# Edits to a minibinder for a mycobacterial TetR domain

The target is a tetracycline repressor (TetR) C-terminal domain-containing protein from Mycobacteriaceae.

Target sequence: MTAPAIHYHLRGGDDLADRVVEAVAAHIDVRMDPDASWIDQYLELVLAMDRAFLAYPGAGLHALTSTGPSAAATRLTDTALDILRRAGLTEDVAVQTFTATYLMFVGWLATRSRAERDSIHPALAAAGATSLGRDGGQPLEEAMRRILITAQGETT

Starting binder sequence: SSKLVKKAMGLFKNGNFDEFIKRVYDYVDENEGQSDEAKQELADILSALIKPILGEELADEFMKEFEKNKGNMTMKDIRKLAMDFLGRQ

In silico complex, binder last:
Amino acid sequence: MTAPAIHYHLRGGDDLADRVVEAVAAHIDVRMDPDASWIDQYLELVLAMDRAFLAYPGAGLHALTSTGPSAAATRLTDTALDILRRAGLTEDVAVQTFTATYLMFVGWLATRSRAERDSIHPALAAAGATSLGRDGGQPLEEAMRRILITAQGETT
Amino acid sequence: SSKLVKKAMGLFKNGNFDEFIKRVYDYVDENEGQSDEAKQELADILSALIKPILGEELADEFMKEFEKNKGNMTMKDIRKLAMDFLGRQ
């Protein structure tokens, strides 16, 4: 009759998990150089998110895979889409590019070591992906850049 | 105890965020009797959660506010205090 479990599963507002995700997202320092290319601006957003979730990889994965509303997810999505729109991408290319980078970032968070930002899943290392030790986001950045360069070529 | 804090932070470090959150809620519910030891342990866990997000200064402010008011706080009040700190913008 009462459905506390249903209400609990549909909560999307004011619980501890949502507050943690929102606080982490609110402190993502995205300092984009306005003179940089849109590709470099987009990469800085992705790398800022990776740095922010380094201490909280489960929270980032929670935010990106949650089925409920999330202010953090909305704000990050809007920022990413705004960069793609200002880049002059058609709507279809922008959506495809966002989707590809989103799924790649989810996969990255699911597979990377929390302790080392430049750690690589053994399968990626076996394929020849590397890290430079002090550049914790380099495999992520290289993969994302390929996607973004492809998107840029499609707008012409 | 310190073992509980270490176990909770181990879940957190291993990316078991949802399990960590569930454990916090369960601990609050299990300790509605509001012993001073349970309050302190919850505050310690929540301070450790806050610190990497908001920095040491705000984690210290959380602990100071808890210590100042703990005689009048339930376990749920302590969790709410942490949520209030996390919600400041």

All structures and binding changes described here are computed predictions, not measurements.

1. The first round changes binder Ile21 to His and Tyr25 to Trp. Ile21 rests against target Leu16 and Ala17, while Tyr25 lies on Leu16 and hydrogen-bonds to its backbone. The predicted result is a large loss of binding, and the starting sequence remains the working design. The variant has no reliable placement on the target. A polar histidine may suit this nonpolar patch poorly, or tryptophan may crowd it; the paired edits cannot be separated.

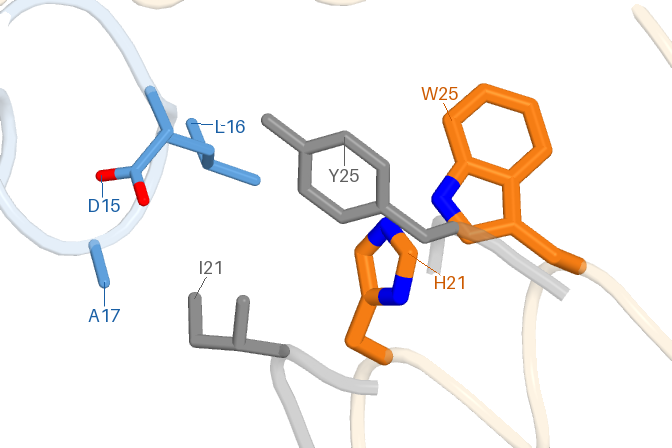
Ile21 to His and Tyr25 to Trp, overlaid on the earlier pose, with old side chains gray, new ones orange and target Asp15, Leu16 and Ala17 blue. Dashes in these pictures mark polar contacts in a single prediction; the discussion ignores those that don't recur across predictions.

2. Binder Phe12, which contacts target Tyr56, goes to Leu, and Asp36, with no lasting target contact, goes to Pro. The modelled interface is likely better than the working design's, and both edits are kept. Leu12 still meets Tyr56, and Pro36 makes no steady contact. Leucine may fit more easily, or proline may steady the start of helix 3, but neither edit can be credited alone.

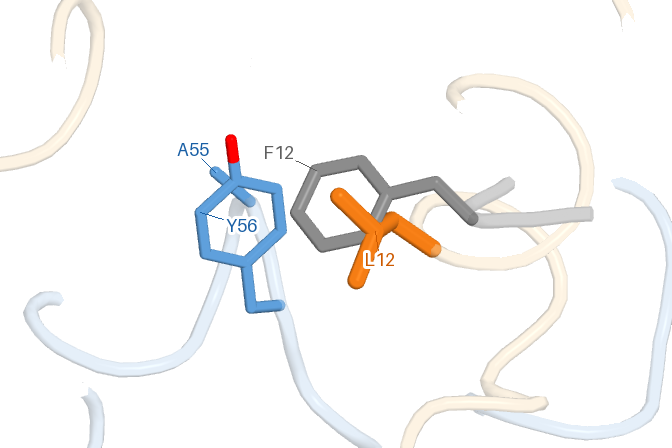
Phe12 to Leu, with target Ala55 and Tyr56.

3. The edit is Pro52 to Tyr, in binder helix 3, where the proline lies against target Tyr56. This variant may well bind more tightly, by prediction, and becomes the working design. Tyr52 keeps that contact and hydrogen-bonds to the backbone of target Ala55. Binder Ile53 gains a backbone hydrogen bond to target His27, while binder Leu12 and Leu49 lose touch with Tyr56. The broad ring probably covers Tyr56 better than proline does.

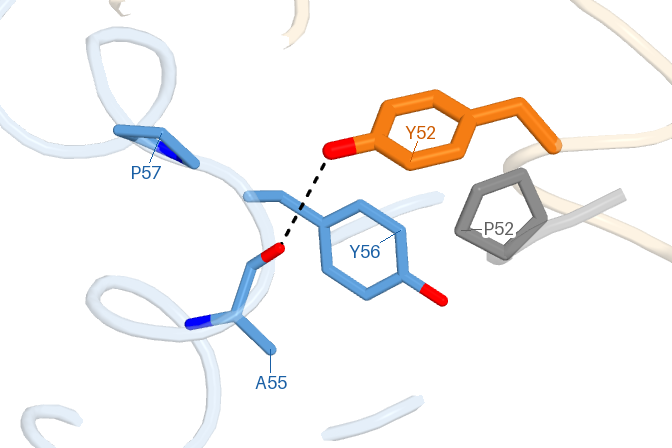
Pro52 to Tyr, with target Ala55, Tyr56 and Pro57.

4. Binder Leu49, in helix 3 against target Val20, goes to Lys. The computed verdict on binding is a large loss, and the edit is dropped. No dependable pose emerges. The likely reason is the cost of taking a charge out of water and placing it beside a nonpolar valine.

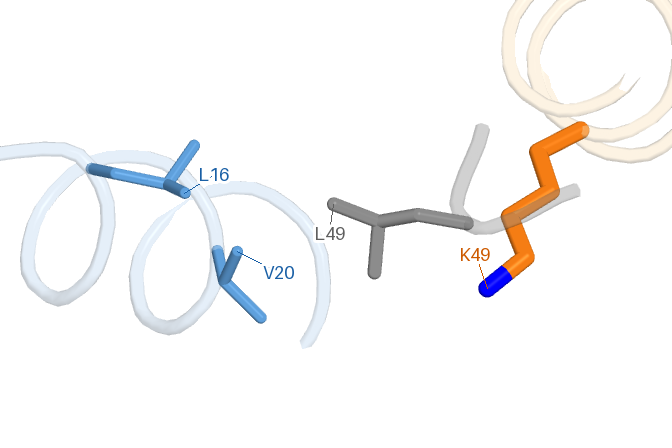
Leu49 to Lys, overlaid on the earlier pose, with target Leu16 and Val20.

5. Binder Asn16, a loop residue with no stable target contact, goes to Asp, and Tyr25, which engages target Leu16, goes to Arg. The predicted interface is likely on a par with that of the working design, which stays. Asp16 finds no partner, and Arg25 only grazes target Gly13. The tyrosine's contacts seem dispensable, unless the other edit compensates.

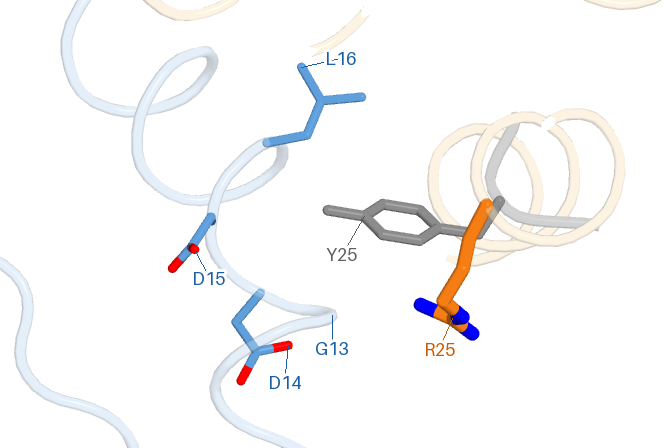
Tyr25 to Arg, with target Gly13, Asp14, Asp15 and Leu16.

6. Binder Gln34, in a loop without steady target contact, goes to Gly, and Met83 goes to Glu. Met83, in helix 5, lies against target Asp15, Leu16 and Arg19, and its backbone hydrogen-bonds to Arg19. The variant is expected to bind about as tightly as the working design and is not adopted. Gly34 stays disengaged. Glu83 retains the Leu16 and Arg19 contacts and adds a hydrogen bond to the Leu16 backbone, perhaps offsetting the loss of methionine's nonpolar surface.

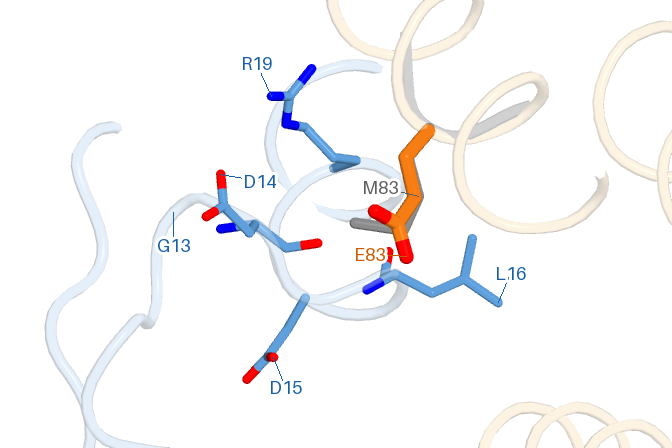
Met83 to Glu, with target residues including Asp15, Leu16 and Arg19.

7. Leu12, in binder helix 1 and now just brushing target Pro57, goes to Val. The prediction for binding is a loss, so leucine stays. Val12 brushes Pro57 too, but binder Leu49 loses its contact with target Val20. The effect is probably indirect: a shorter, β-branched side chain may alter how the binder's helices sit together.

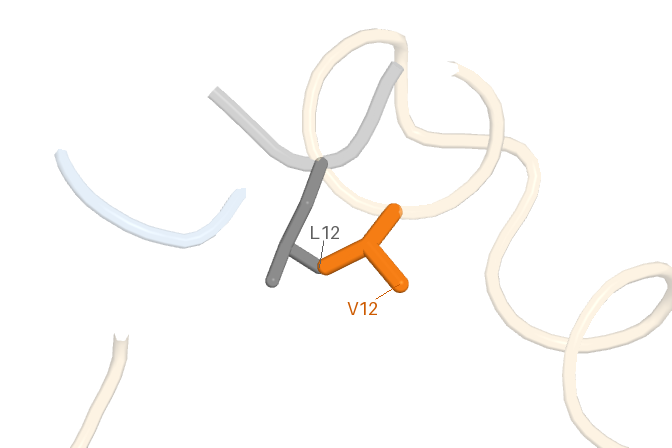
Leu12 to Val, with no target residue near enough to draw.

8. Binder Tyr52, which covers target Tyr56 and hydrogen-bonds to the Ala55 backbone, goes to Phe. The modelled interface is likely equal to the working design's, and tyrosine is retained. Phe52 keeps the Tyr56 contact without the hydrogen bond, suggesting that the ring matters more than the hydroxyl.

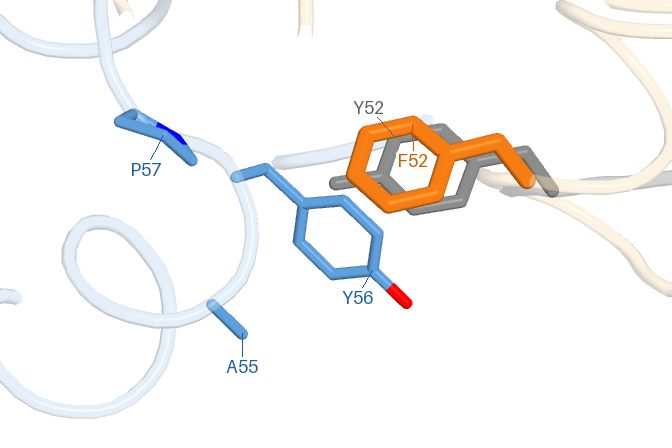
Tyr52 to Phe, with target Ala55, Tyr56 and Pro57.

9. Binder Tyr25, in helix 2 against target Leu16, goes to Ser. Taken alone, this edit is predicted to leave binding about as tight, and the working design stands. Ser25 makes no lasting contact, while binder Phe17 picks up target Val21. As round 5 suggests, the tyrosine's packing and backbone hydrogen bond appear to contribute little.

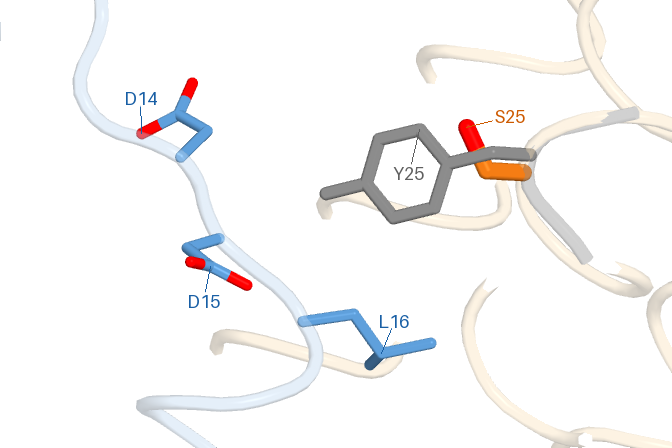
Tyr25 to Ser, with target Asp14, Asp15 and Leu16.

10. Binder Ala48, with no steady target contact, goes to Ser, and Met83, against target Asp15, Leu16 and Arg19, goes to Glu. The binding prediction is essentially no change, and neither edit is kept. Ser48 stays disengaged. Glu83 preserves the old contacts and again bonds to the Leu16 backbone, but brings its negative charge near Asp15. Attraction and repulsion may roughly cancel.

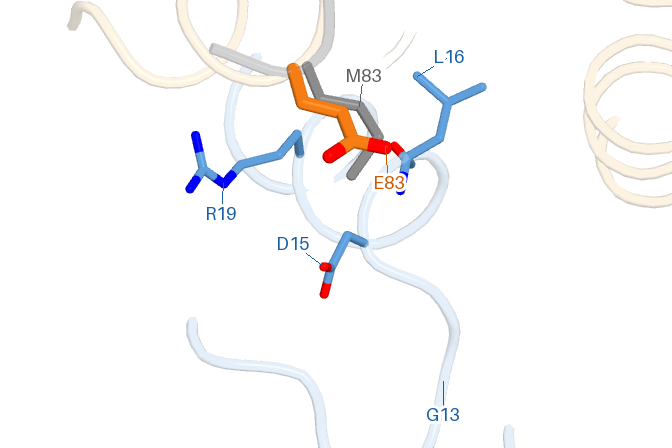
Met83 to Glu, with target Gly13, Asp15, Leu16 and Arg19.

11. Binder Leu49, against target Val20, goes to Asp, and Gly87, which skims target Arg19, goes to Arg. The predicted interface is likely far worse than the working design's, and both edits are discarded. The binder has no trustworthy pose. Read with round 4, this suggests that position 49 tolerates neither sign of charge, though Arg87 could also repel Arg19.

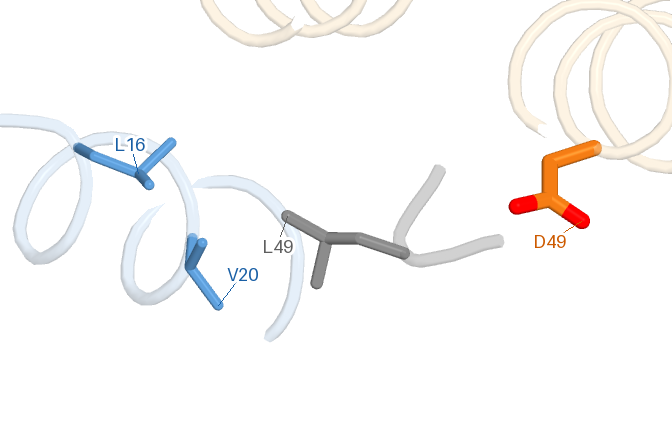
Leu49 to Asp, overlaid on the earlier pose, with target Leu16 and Val20.

12. Binder Tyr52, the partner of target Ala55 and Tyr56, goes to Ser. This variant may well bind less tightly, according to the prediction, and is set aside. Ser52 hydrogen-bonds to Tyr56 through both backbone and side chain but no longer packs against it, and binder Tyr25 gains contact with target Gly13. Proline and serine both trail the aromatic residues here, so hydrogen bonds seem a poor substitute for a ring.

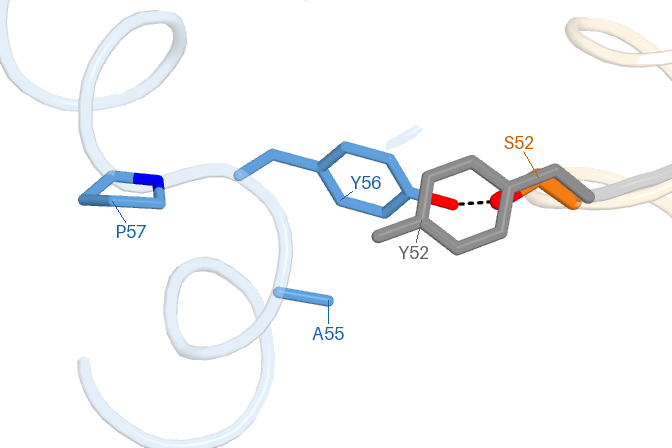
Tyr52 to Ser, with target Ala55, Tyr56 and Pro57.

13. Binder Lys3, in helix 1, goes to Pro, and Glu57, in helix 4, goes to Lys; neither has a stable target contact. The computed effect on binding is about nil, and the working design is unchanged. The new residues also stay clear, which probably explains the result. Binder Lys80 comes near the like-charged target Arg19 at no evident cost.

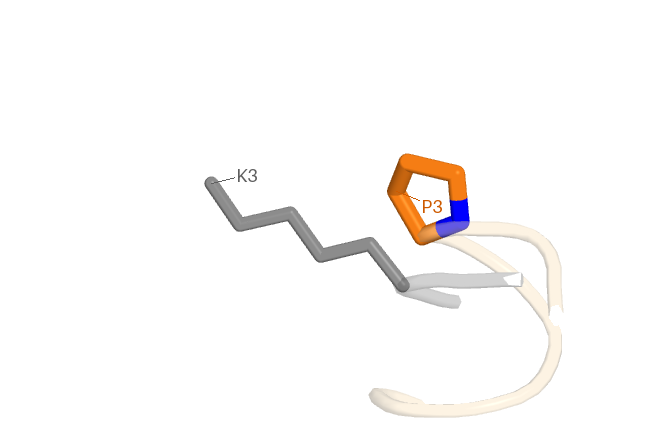
Lys3 to Pro, with no target residue near enough to draw.

14. Binder Glu41, without steady target contact, goes to Asp, and Met83, beside target Asp15, Leu16 and Arg19, goes to Glu. The modelled interface likely matches that of the working design, which stays. Asp41 remains disengaged. Glu83 touches the same residues and bonds to the Leu16 backbone, though its own backbone bond to Arg19 is absent. Glutamate appears tolerated here whichever edit accompanies it.

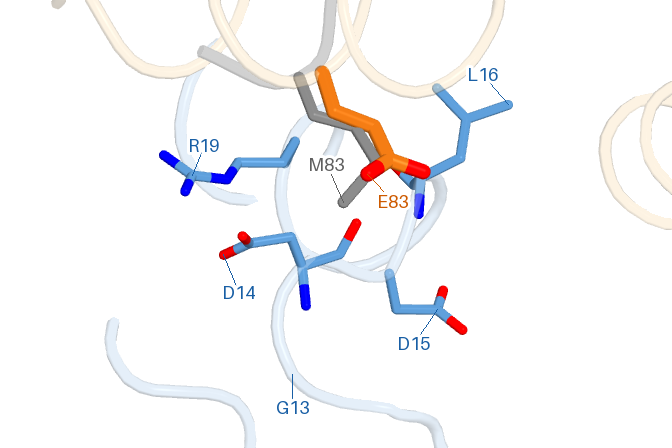
Met83 to Glu, with target residues including Asp15, Leu16 and Arg19.

15. Binder Asp84, in helix 5 and in faint contact with target Arg19, goes to His. The variant is expected to bind about as tightly and is not carried forward. His84 is equally marginal, so the aspartate's negative charge probably gains little from the nearby arginine.

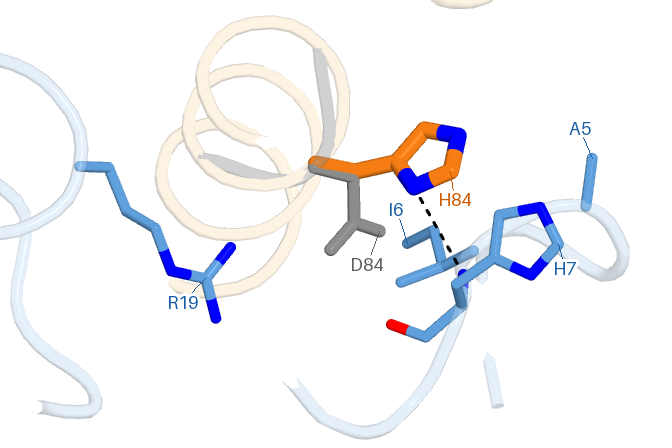
Asp84 to His, with the old binder overlaid on the new pose and target Ala5, Ile6, His7 and Arg19 drawn.

16. Binder Leu12, which brushes target Pro57, goes to Asn, and Phe17, in helix 2, goes to Tyr. Phe17 nestles among target Ala17, Val20, Gly58, Ala59 and His62. The predicted change in binding is a large loss, and the pair is dropped. No reliable pose is found. The largely nonpolar pocket may lack room for a hydroxyl, but valine already does harm at position 12, so Asn12 could be responsible too.

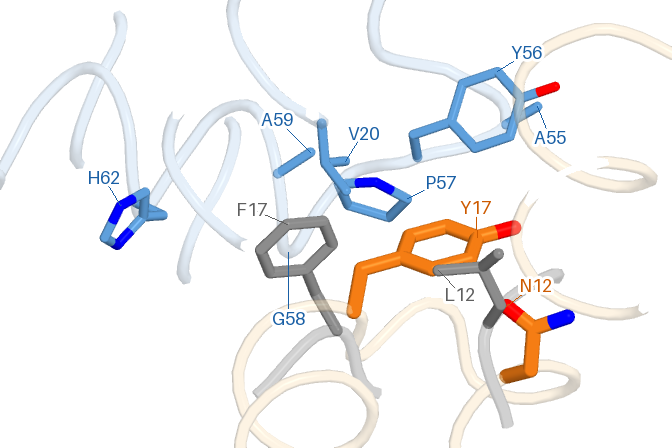
Phe17 to Tyr and Leu12 to Asn, with target residues including Val20, Gly58, Ala59 and His62.

17. Binder Ile53, in helix 3, goes to Trp. The isoleucine contacts target Ala23, Val24 and Tyr56, and its backbone hydrogen-bonds to His27. The computed interface is likely far worse than the working design's, and isoleucine stays. Trp53 reaches target Val20, Val24, Tyr56 and Ala59 and makes a backbone bond to Tyr56, but gives up Ala23 and His27. Binder Tyr52 loses its packing on target Tyr56, and binder Gln89 on target Ala26. The bulky indole probably pushes neighbouring contacts apart.

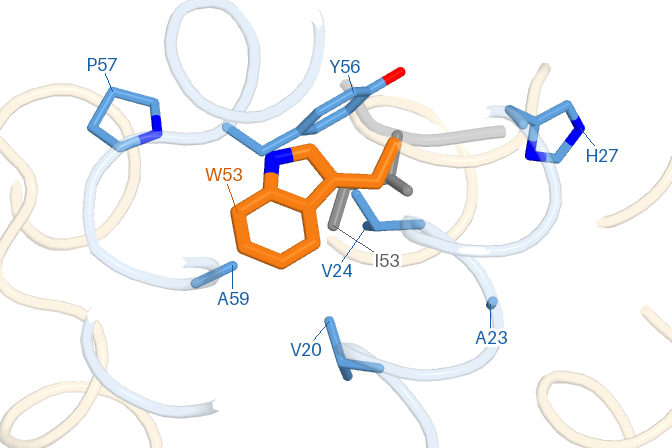
Ile53 to Trp, with target residues including Val20, Ala23, Val24, His27 and Tyr56.

The best design is the one from round 3, carrying Phe12 to Leu, Asp36 to Pro and Pro52 to Tyr. It is predicted to bind far better than the start, with a confidently modelled interface.

Final binder sequence: SSKLVKKAMGLLKNGNFDEFIKRVYDYVDENEGQSPEAKQELADILSALIKYILGEELADEFMKEFEKNKGNMTMKDIRKLAMDFLGRQ

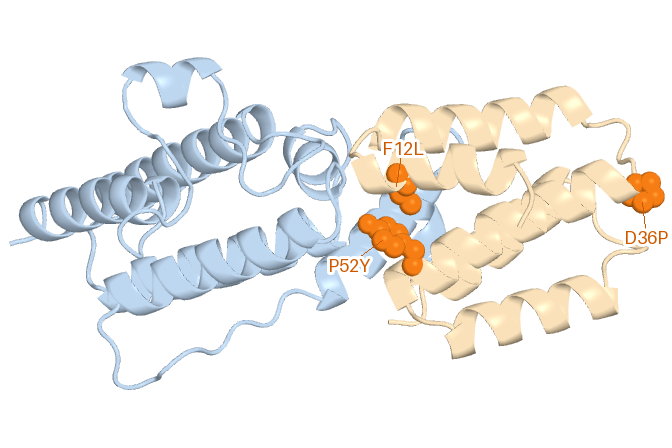
The final complex, with the target pale blue, the binder pale orange and side chains that differ from the start as orange spheres.

The predictions favor well-fitted nonpolar side chains along the target's helical face from Leu16 to Val24 and around Tyr56 to His62. The clearest preferences in the binder are leucine at 49 against target Val20, an aromatic ring at 52 against Tyr56, and a compact isoleucine at 53 among Ala23, Val24 and Tyr56. Binder Phe17 and Ile21 also look worth keeping, although each is changed only in a pair. Leucine at 12 is preferred to valine, probably for indirect support.

The predictions are more permissive at binder positions 25, 83 and 84, where polar replacements bring neither gain nor loss. They disfavor charge at 49, a small side chain at 52 and tryptophan's bulk at 53. On this target, shape and nonpolar contact appear to count for more than added hydrogen bonds.